Scientist: The target is a Bacillota metallophosphoesterase of the MG_246/BB_0505 family: MYDGPGGVRIGVMNLIGRCEMDSNFDNPFTTADRVLRRMEGTDVVLVDFHAEATSEKGAMGYYLDGRAQAVWGTHTHVPTADGQILPKGLGFVTDLGMTGPAESVLGIRPEQAVNRFLGGLPRRFEPAPGPCKLESVLFSIDTDQRRCVSVERVDIRA

The starting design is a 90-residue minibinder: GRRYRFAILSFEVKKGDDEGVRKLKKLIALLLKELGVKADDVKVILRSASMSKPMNLREFLEEAKKLLGSSDGESSEYRIIIVEEEEDDN

Backbone model:
């Protein structure tokens, strides 16, 4: 829980679609329930869901709809255009994207990435040169109503 | 009701990216301009697997400089949450 501008109480949780713990059972949905109980007293709950499957990300959005105010996905590094507000006020986007080289394959020099899939010899991947990008999502949240009121992608290239 | 804007992005710290801090600073400055907010009016939450810290923008830029300059062959992904209270004094 963090204090933001004007004393807003902010809860941030990080969930993973795959098990990263030593438990016999790692369900991100029930994990979210447990973490939400520790976030009583927040004005806004934000959720980072690191997962591969877009259906799992969508399900998490609907599962938390009305209990959290924003869910964004990560992992693929490909920004999605599906920013939306779910029926109970949760702002959702399947994936943020990335910050890094714009003219690249996920940050890597294009020729190296292509060579890998052509069956070339393994080589150390190098960051791509050239202009950079910042792919972000902007959630506007009414903290009195505990609802997201807009979801907007803001992408910067320099 | 009171409205807050949350700009969410991620960046990855990689060894050998000497211009990484300068590029990140430039991108963040452009983002803030696009949002129409002043640097002094935002708070930043910086998160990774091992840390989570609220800070002002200046503190964030210094922390990012340390992360980019000190990483020894390791790569770590960070989330940056920029928080701004919307003005509603109409």
């Amino acid at each position: 829980m963090y204090d933001g501008p004007g004393g807003v109480r902010i809860g941030v949780m990080n969930l993973i679609g795959r098990c990263e713990m030593d438990s016999n059972f790692d369900n991100p949905f029930t994990t979210a329930d447990r973490v939400l109980r520790r976030m009583e007293g927040t004005d806004v709950v934000l959720v980072d869901f690191h997962a591969e499957a877009t259906s799992e990300k969508g399900a998490m959005g609907y599962y938390l709809d009305g209990r959290a105010q924003a869910v964004w996905g990560t992992h693929t590094h490909v920004p999605t255009a599906d920013g939306q507000i779910l029926p109970k006020g949760l702002g959702f986007v399947t994936d943020l994207g990335m910050t890094g080289p714009a003219e690249s394959v996920l940050g890597i020099r294009p020729e190296q990435a292509v060579n890998r899939f052509l069956g070339g010899l393994p080589r150390r991947f190098e960051p791509a040169p050239g202009p950079c990008k910042l792919e972000s999502v902007l959630f506007s949240i009414d903290t009195d109503q505990r609802r997201c009121v807009s979801v907007e992608r803001v992408d910067i290239r320099a | 009701g009171r409205r807050y804007r949350f700009a969410i992005l991620s960046f990855e710290v990689k060894k050998g990216d000497d211009e990484g801090v300068r590029k990140l600073k430039k991108l963040i400055a452009l983002l803030l301009k696009e949002l129409g907010v002043k640097a002094d009016d935002v708070k930043v939450i910086l998160r990774s697997a091992s840390m989570s810290k609220p800070m002002n923008l200046r503190e964030f830029l210094e922390e990012a400089k340390k992360l980019l300059g000190s990483s020894d062959g390791e790569s770590s992904e960070y989330r940056i949450i920029i928080v701004e209270e919307e003005e509603d004094d109409n």

Where do they meet?

Colleague: The binder's first strand pairs with the target's strand from Val137 to Ile141. Its helix lies against target Leu134, Val154 and Ile156, and its other strands cover target Tyr2, Ile10, Val12 and Trp72. All structures and outcomes here are computer predictions, not measurements.

Scientist: The first step changes binder Glu34 to Gln and Arg47 to Ser. Glu34 rests on target Val154 and Ile156, while Arg47 hydrogen-bonds to target Tyr2 and touches Val12. What happens?

Colleague: Predicted binding barely changes, so the start remains the current lead. Gln34 keeps both contacts, and Ser47 bonds to target Asn14 instead. Neither charge seems essential.

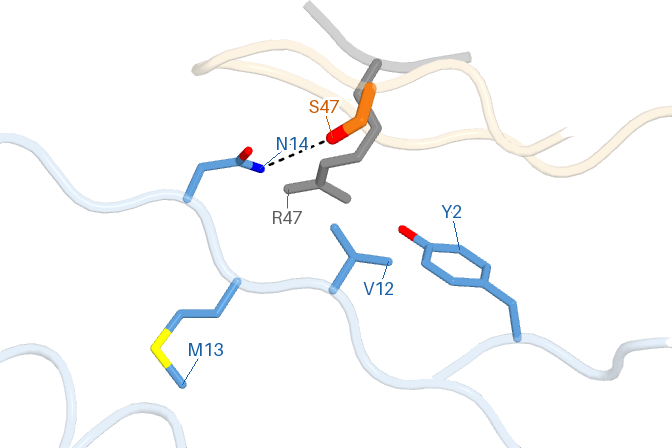
Arg47 to Ser near Tyr2, Val12 and Asn14, with the old side chain gray, the new one orange and target residues blue. The close-ups each come from a single predicted structure, whose polar contacts are dashed; only those that persist from model to model count as bonds in the text.

Scientist: What about Leu27 to Arg with Glu85 to Val? Leu27 lies against target Cys132, Lys133, Leu134 and Ile156; Glu85 grazes target Pro5 and Gly6.

Colleague: That underperforms in silico. Val85 meets Pro5, while Arg27 reaches target Thr99 but loses Lys133 and Ile156. A charge probably suits this largely nonpolar patch poorly.

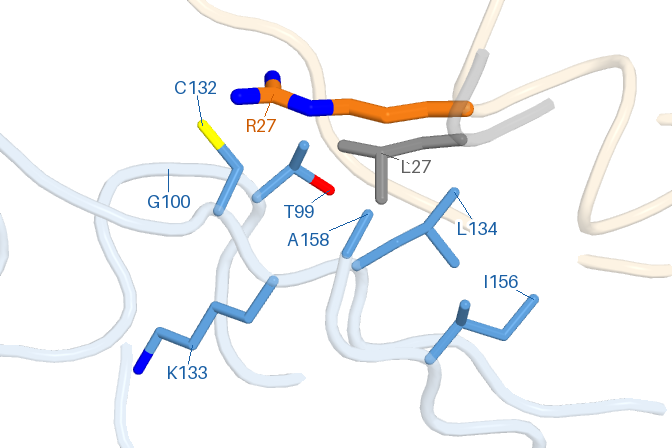
Leu27 to Arg beside target Cys132, Leu134 and Ile156.

Scientist: And Phe6 to Gly with Ala7 to Phe? Phe6 nestles among target Ile10, Val44, Leu46 and Ile141; Ala7 brushes target Val137 and Leu138.

Colleague: It is predicted to bind far worse. Gly6 keeps only the backbone pairing with target Phe139. Phe7 meets Leu138, but binder Leu35 loses it. Emptying the hydrophobic pocket is the likeliest cost.

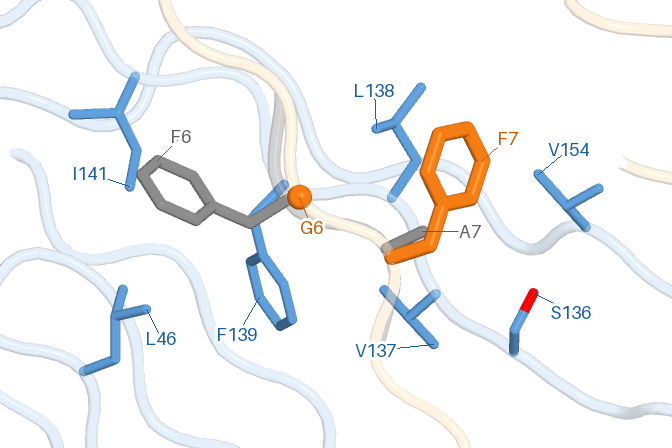
Phe6 to Gly and Ala7 to Phe near target Leu46, Leu138 and Ile141.

Scientist: How about Lys26 to Pro, where the lysine touches target Ala158, plus Arg47 to Gln at target Tyr2 and Val12?

Colleague: The design is about level by the score. Pro26 has no stable contact, and Gln47 keeps only Val12, so the lost interactions look dispensable.

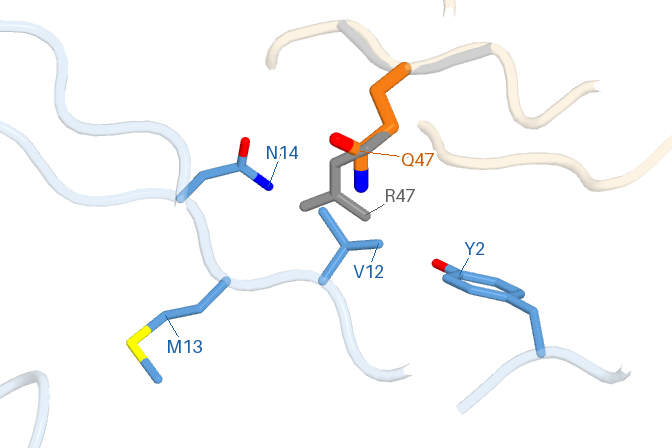
Arg47 to Gln beside target Tyr2 and Val12.

Scientist: Suppose Phe6, in its pocket, goes to Ile, and Arg47, bonded to target Tyr2, goes to Phe?

Colleague: The pair is predicted to diminish binding. Phe47 touches target Val12, Asn14 and Asp48, but Ile6 reaches only Leu46 in the pocket. Hydrophobicity without enough size may fall short there, though either mutation could be responsible.

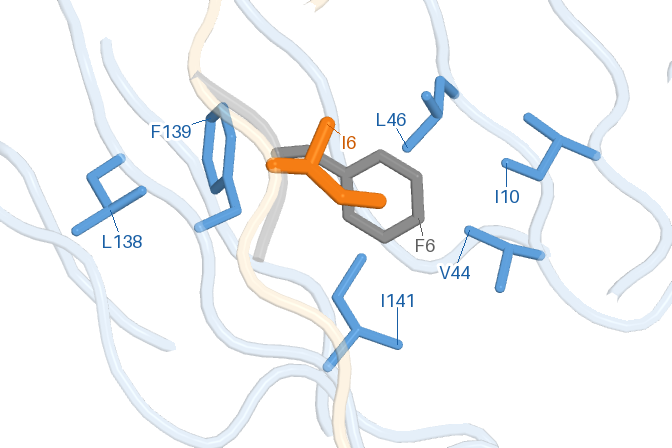
Phe6 to Ile among target Ile10, Val44, Leu46 and Ile141.

Scientist: Next come Leu31 to Ala and Glu86 to Ile. Leu31 contacts target Leu134, Val154 and Ile156; Glu86 skims target Ser140.

Colleague: That is much less likely to bind, by the model. Ala31 hardly reaches the patch, Ile86 makes no lasting contact, and binder Leu27 loses Ile156. The helix has probably lost a hydrophobic anchor.

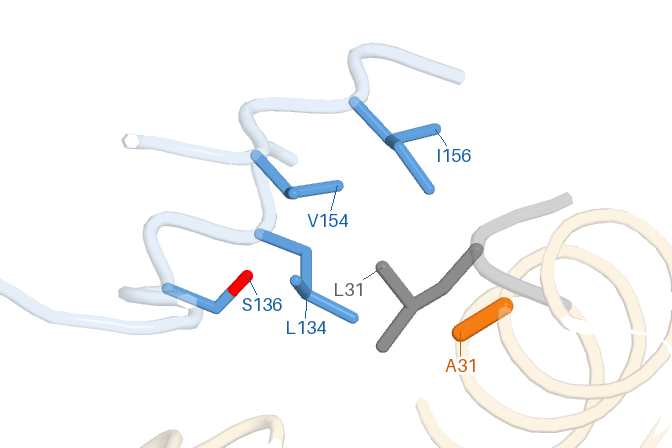
Leu31 to Ala facing target Leu134, Val154 and Ile156.

Scientist: What of Ser10 to Glu and Glu34 to Lys? Ser10's backbone bonds to target Thr99, and Glu34 lies on target Val154 and Ile156.

Colleague: They perform much like the current lead in silico. Both keep those contacts. Glu10 adds a hydrogen bond to target His77, and Lys34 one to the target's Asp155 backbone. Small packing losses nearby may offset them.

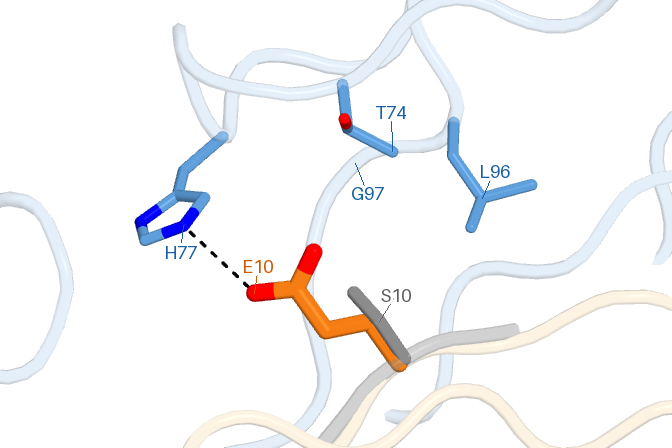
Ser10 to Glu near target His77.

Scientist: Then Glu12 to Arg and Pro54 to Ile? Glu12 has no regular partner, and Pro54 sits on target Tyr2.

Colleague: This outperforms the start in silico and becomes the current lead. Arg12 grazes target His77, Ile54 stays on Tyr2, and binder Lys23 bonds to the target's Gly130 backbone. Other contacts vanish, so the cause is unclear, though isoleucine generally suits a strand better than proline.

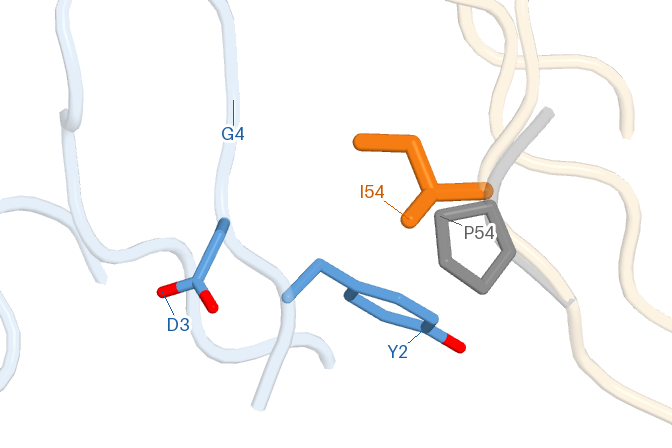
Pro54 to Ile beside target Tyr2.

Scientist: From there, Lys14 to Leu and Arg79 to Thr? Lys14 holds no contact; Arg79 forms a salt bridge with target Asp48 and touches Thr74.

Colleague: Binding is predicted to stay about the same. Leu14 finds target Pro127, and Thr79 hydrogen-bonds to Asp48, perhaps standing in for the salt bridge.

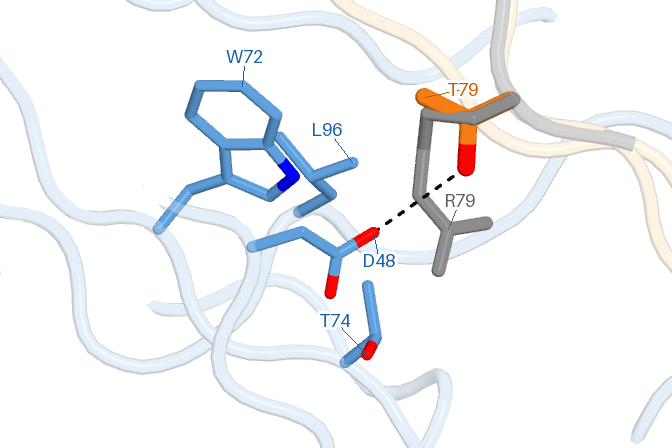
Arg79 to Thr near target Asp48 and Thr74.

Scientist: How do Ile28 to Ala and Lys43 to Leu fare? Ile28 just reaches target Leu134, and Lys43 leans on target Pro5.

Colleague: They are inferior by the score. Ala28 still brushes Leu134, and Leu43 adds target Gly4. The contacts explain little; the smaller Ala28 might weaken the binder's own packing.

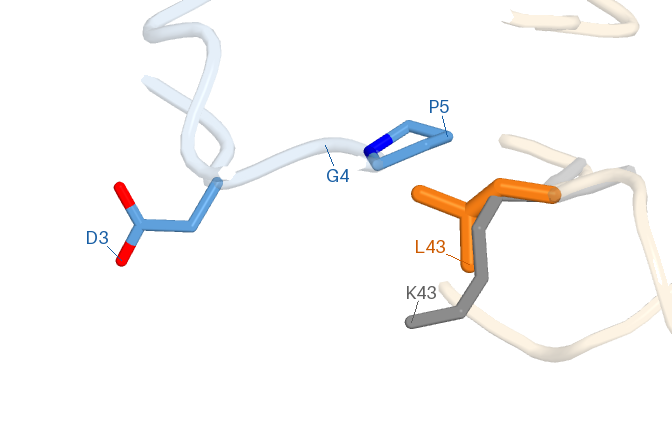
Lys43 to Leu beside target Gly4 and Pro5.

Scientist: And Leu9 to Met with Ser10 to Asn? Leu9 covers target Leu134 and Ser136, and Ser10 bonds to target Thr99.

Colleague: The model finds it about equally likely to bind. Met9 covers the same residues and Asn10 retains backbone pairing with Thr99, so these look like near-equivalent swaps.

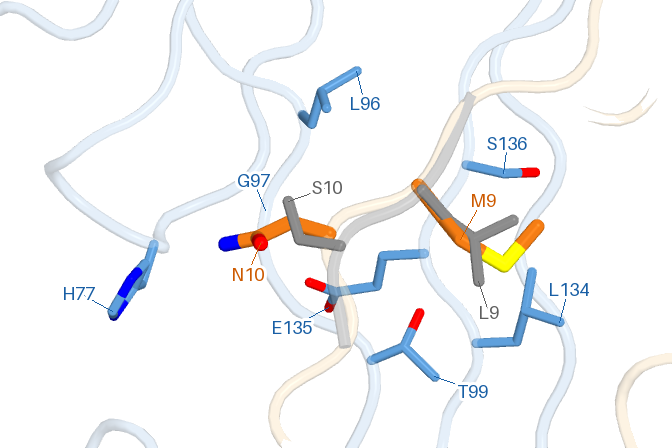
Leu9 to Met and Ser10 to Asn near target Thr99, Leu134 and Ser136.

Scientist: What if Leu9, on that same patch, goes to Phe, and Glu77, which skims target His77, goes to Met?

Colleague: That is predicted to boost binding, and it becomes the current lead. Phe9 keeps Leu134 and Ser136, Met77 still only skims His77, and binder Ser10 loses its pairing with the target's Thr99 backbone. The ring may cover the patch more fully, but neither mutation is tested alone.

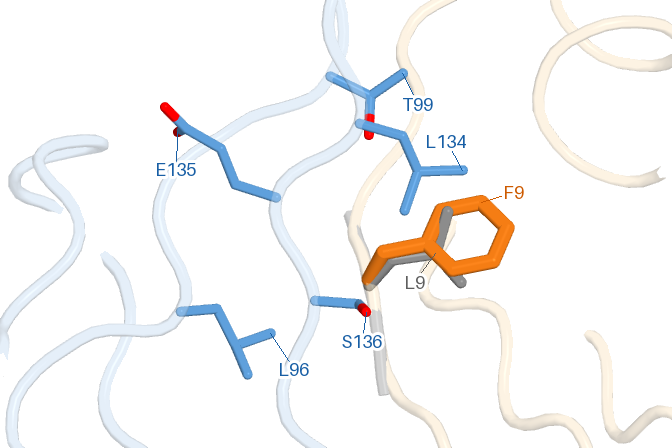
Leu9 to Phe against target Leu134 and Ser136.

Scientist: Consider Ala7 to Glu and Ile28 to Val. Ala7 lightly touches target Val137 and Leu138; Ile28 now has no consistent partner.

Colleague: The result underperforms the current lead in silico. Val28 stays clear of the target. Glu7 bonds to target Ser136 and presses on Leu138, which binder Leu35 loses. Phe7 comes with the same loss, suggesting that larger side chains here crowd the helix.

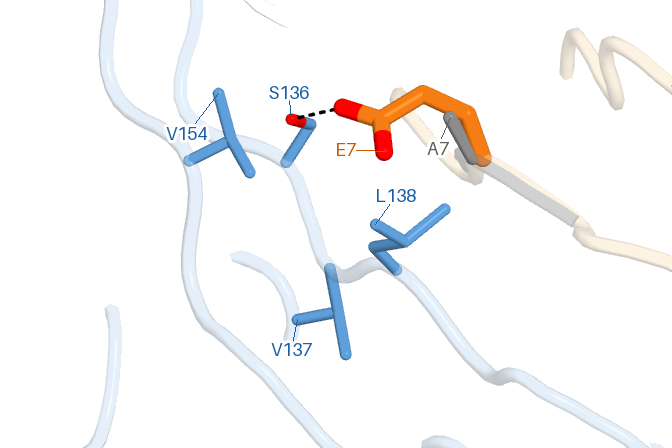
Ala7 to Glu near target Ser136 and Leu138.

Scientist: What about Ile45 to Tyr and Arg47 to Tyr? Ile45 touches target Tyr2 and Ile10; Arg47 now bonds to target Tyr2 and Asn14 and touches Val12.

Colleague: Together they are predicted to bind worse. Tyr45 trades Ile10 for Val12, and Tyr47 leaves its old partners to bond with target Asp48. Two neighboring rings may be too bulky.

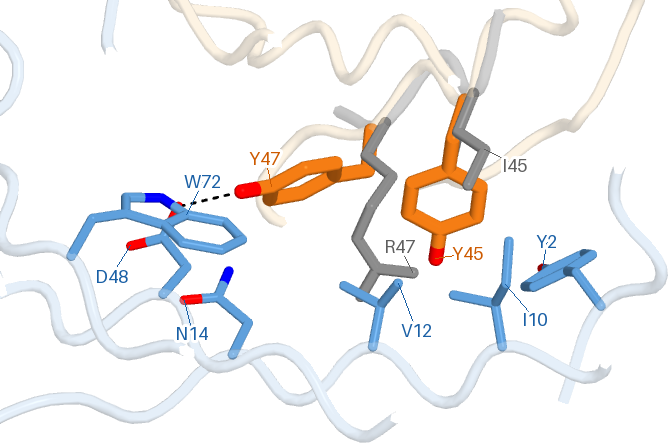
Ile45 to Tyr and Arg47 to Tyr near target Tyr2, Ile10, Val12 and Asp48.

Scientist: And Tyr4 to Trp with Arg79 to Asp? Tyr4 contacts target Pro5, Val8 and Thr143, while Arg79 pairs with target Asp48.

Colleague: By the model, that is less likely to bind. Trp4 keeps its hydrogen bonds but no longer packs against Pro5. Asp79 bonds to target Asn14 yet sits close to Asp48, and the like charges probably repel.

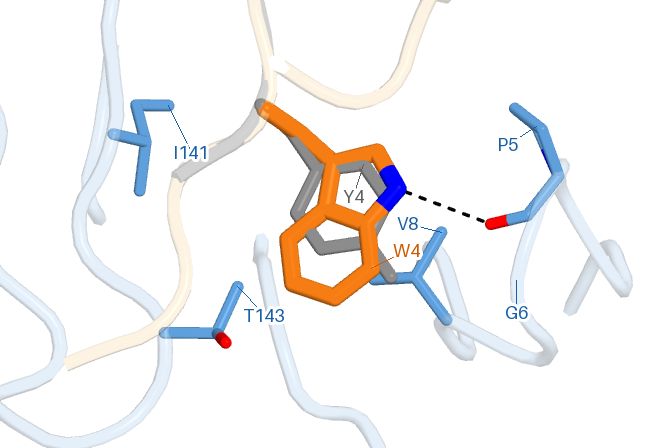
Tyr4 to Trp near target Pro5, Val8 and Thr143.

Scientist: How about Ser10 to Asn, at target Thr99, with Glu34 to Arg, at target Val154?

Colleague: It roughly ties with the current lead by the score. Asn10 adds bonds to the target backbone at Gly97 and Thr99, and Arg34 shifts to target Ile156. Both positions appear tolerant of polar substitutions.

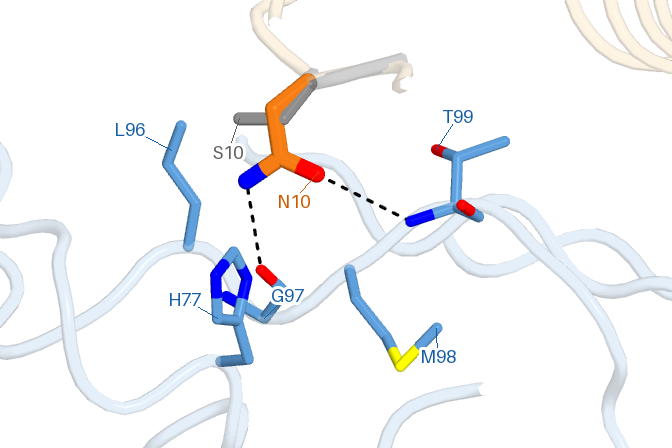
Ser10 to Asn beside target Gly97 and Thr99.

Scientist: Which design comes out best overall?

Colleague: The one carrying Leu9 to Phe, Glu12 to Arg, Pro54 to Ile and Glu77 to Met. It is predicted to bind better than the start, with a confidently modelled interface: GRRYRFAIFSFRVKKGDDEGVRKLKKLIALLLKELGVKADDVKVILRSASMSKIMNLREFLEEAKKLLGSSDGESSMYRIIIVEEEEDDN

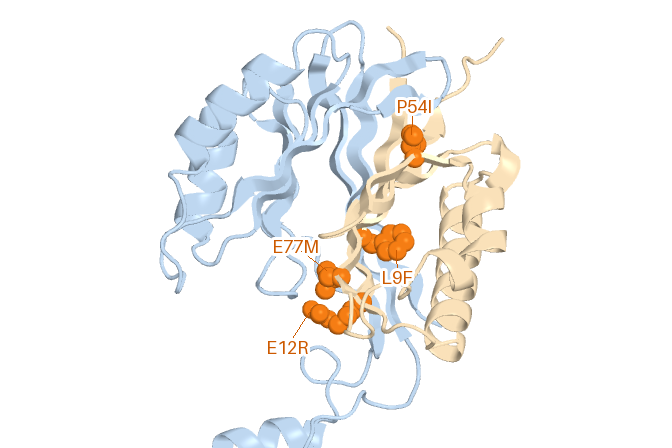
The final complex, with the target pale blue, the binder pale orange and the changed side chains as orange spheres.

Scientist: So what does this target want from a binder?

Colleague: The predictions favor a strand paired with target Val137 to Ile141, backed by hydrophobic packing. On the binder, that means a large ring at position 6 for the pocket around target Leu46, a small residue at 7, and leucines at 27 and 31 against target Leu134. The best design also has Phe9 on that patch and Ile54 on target Tyr2, and keeps Ile8 and Ile81 on target Trp72.

Binder positions 10 and 34 accept varied polar residues, 47 accepts Arg, Ser or Gln, and 79 accepts Arg or Thr facing target Asp48. Since the mutations come in pairs, individual blame is inferred, but the predictions argue against shrinking 6, 28 or 31, charge at 27, rings at 45 and 47, and an acid at 79.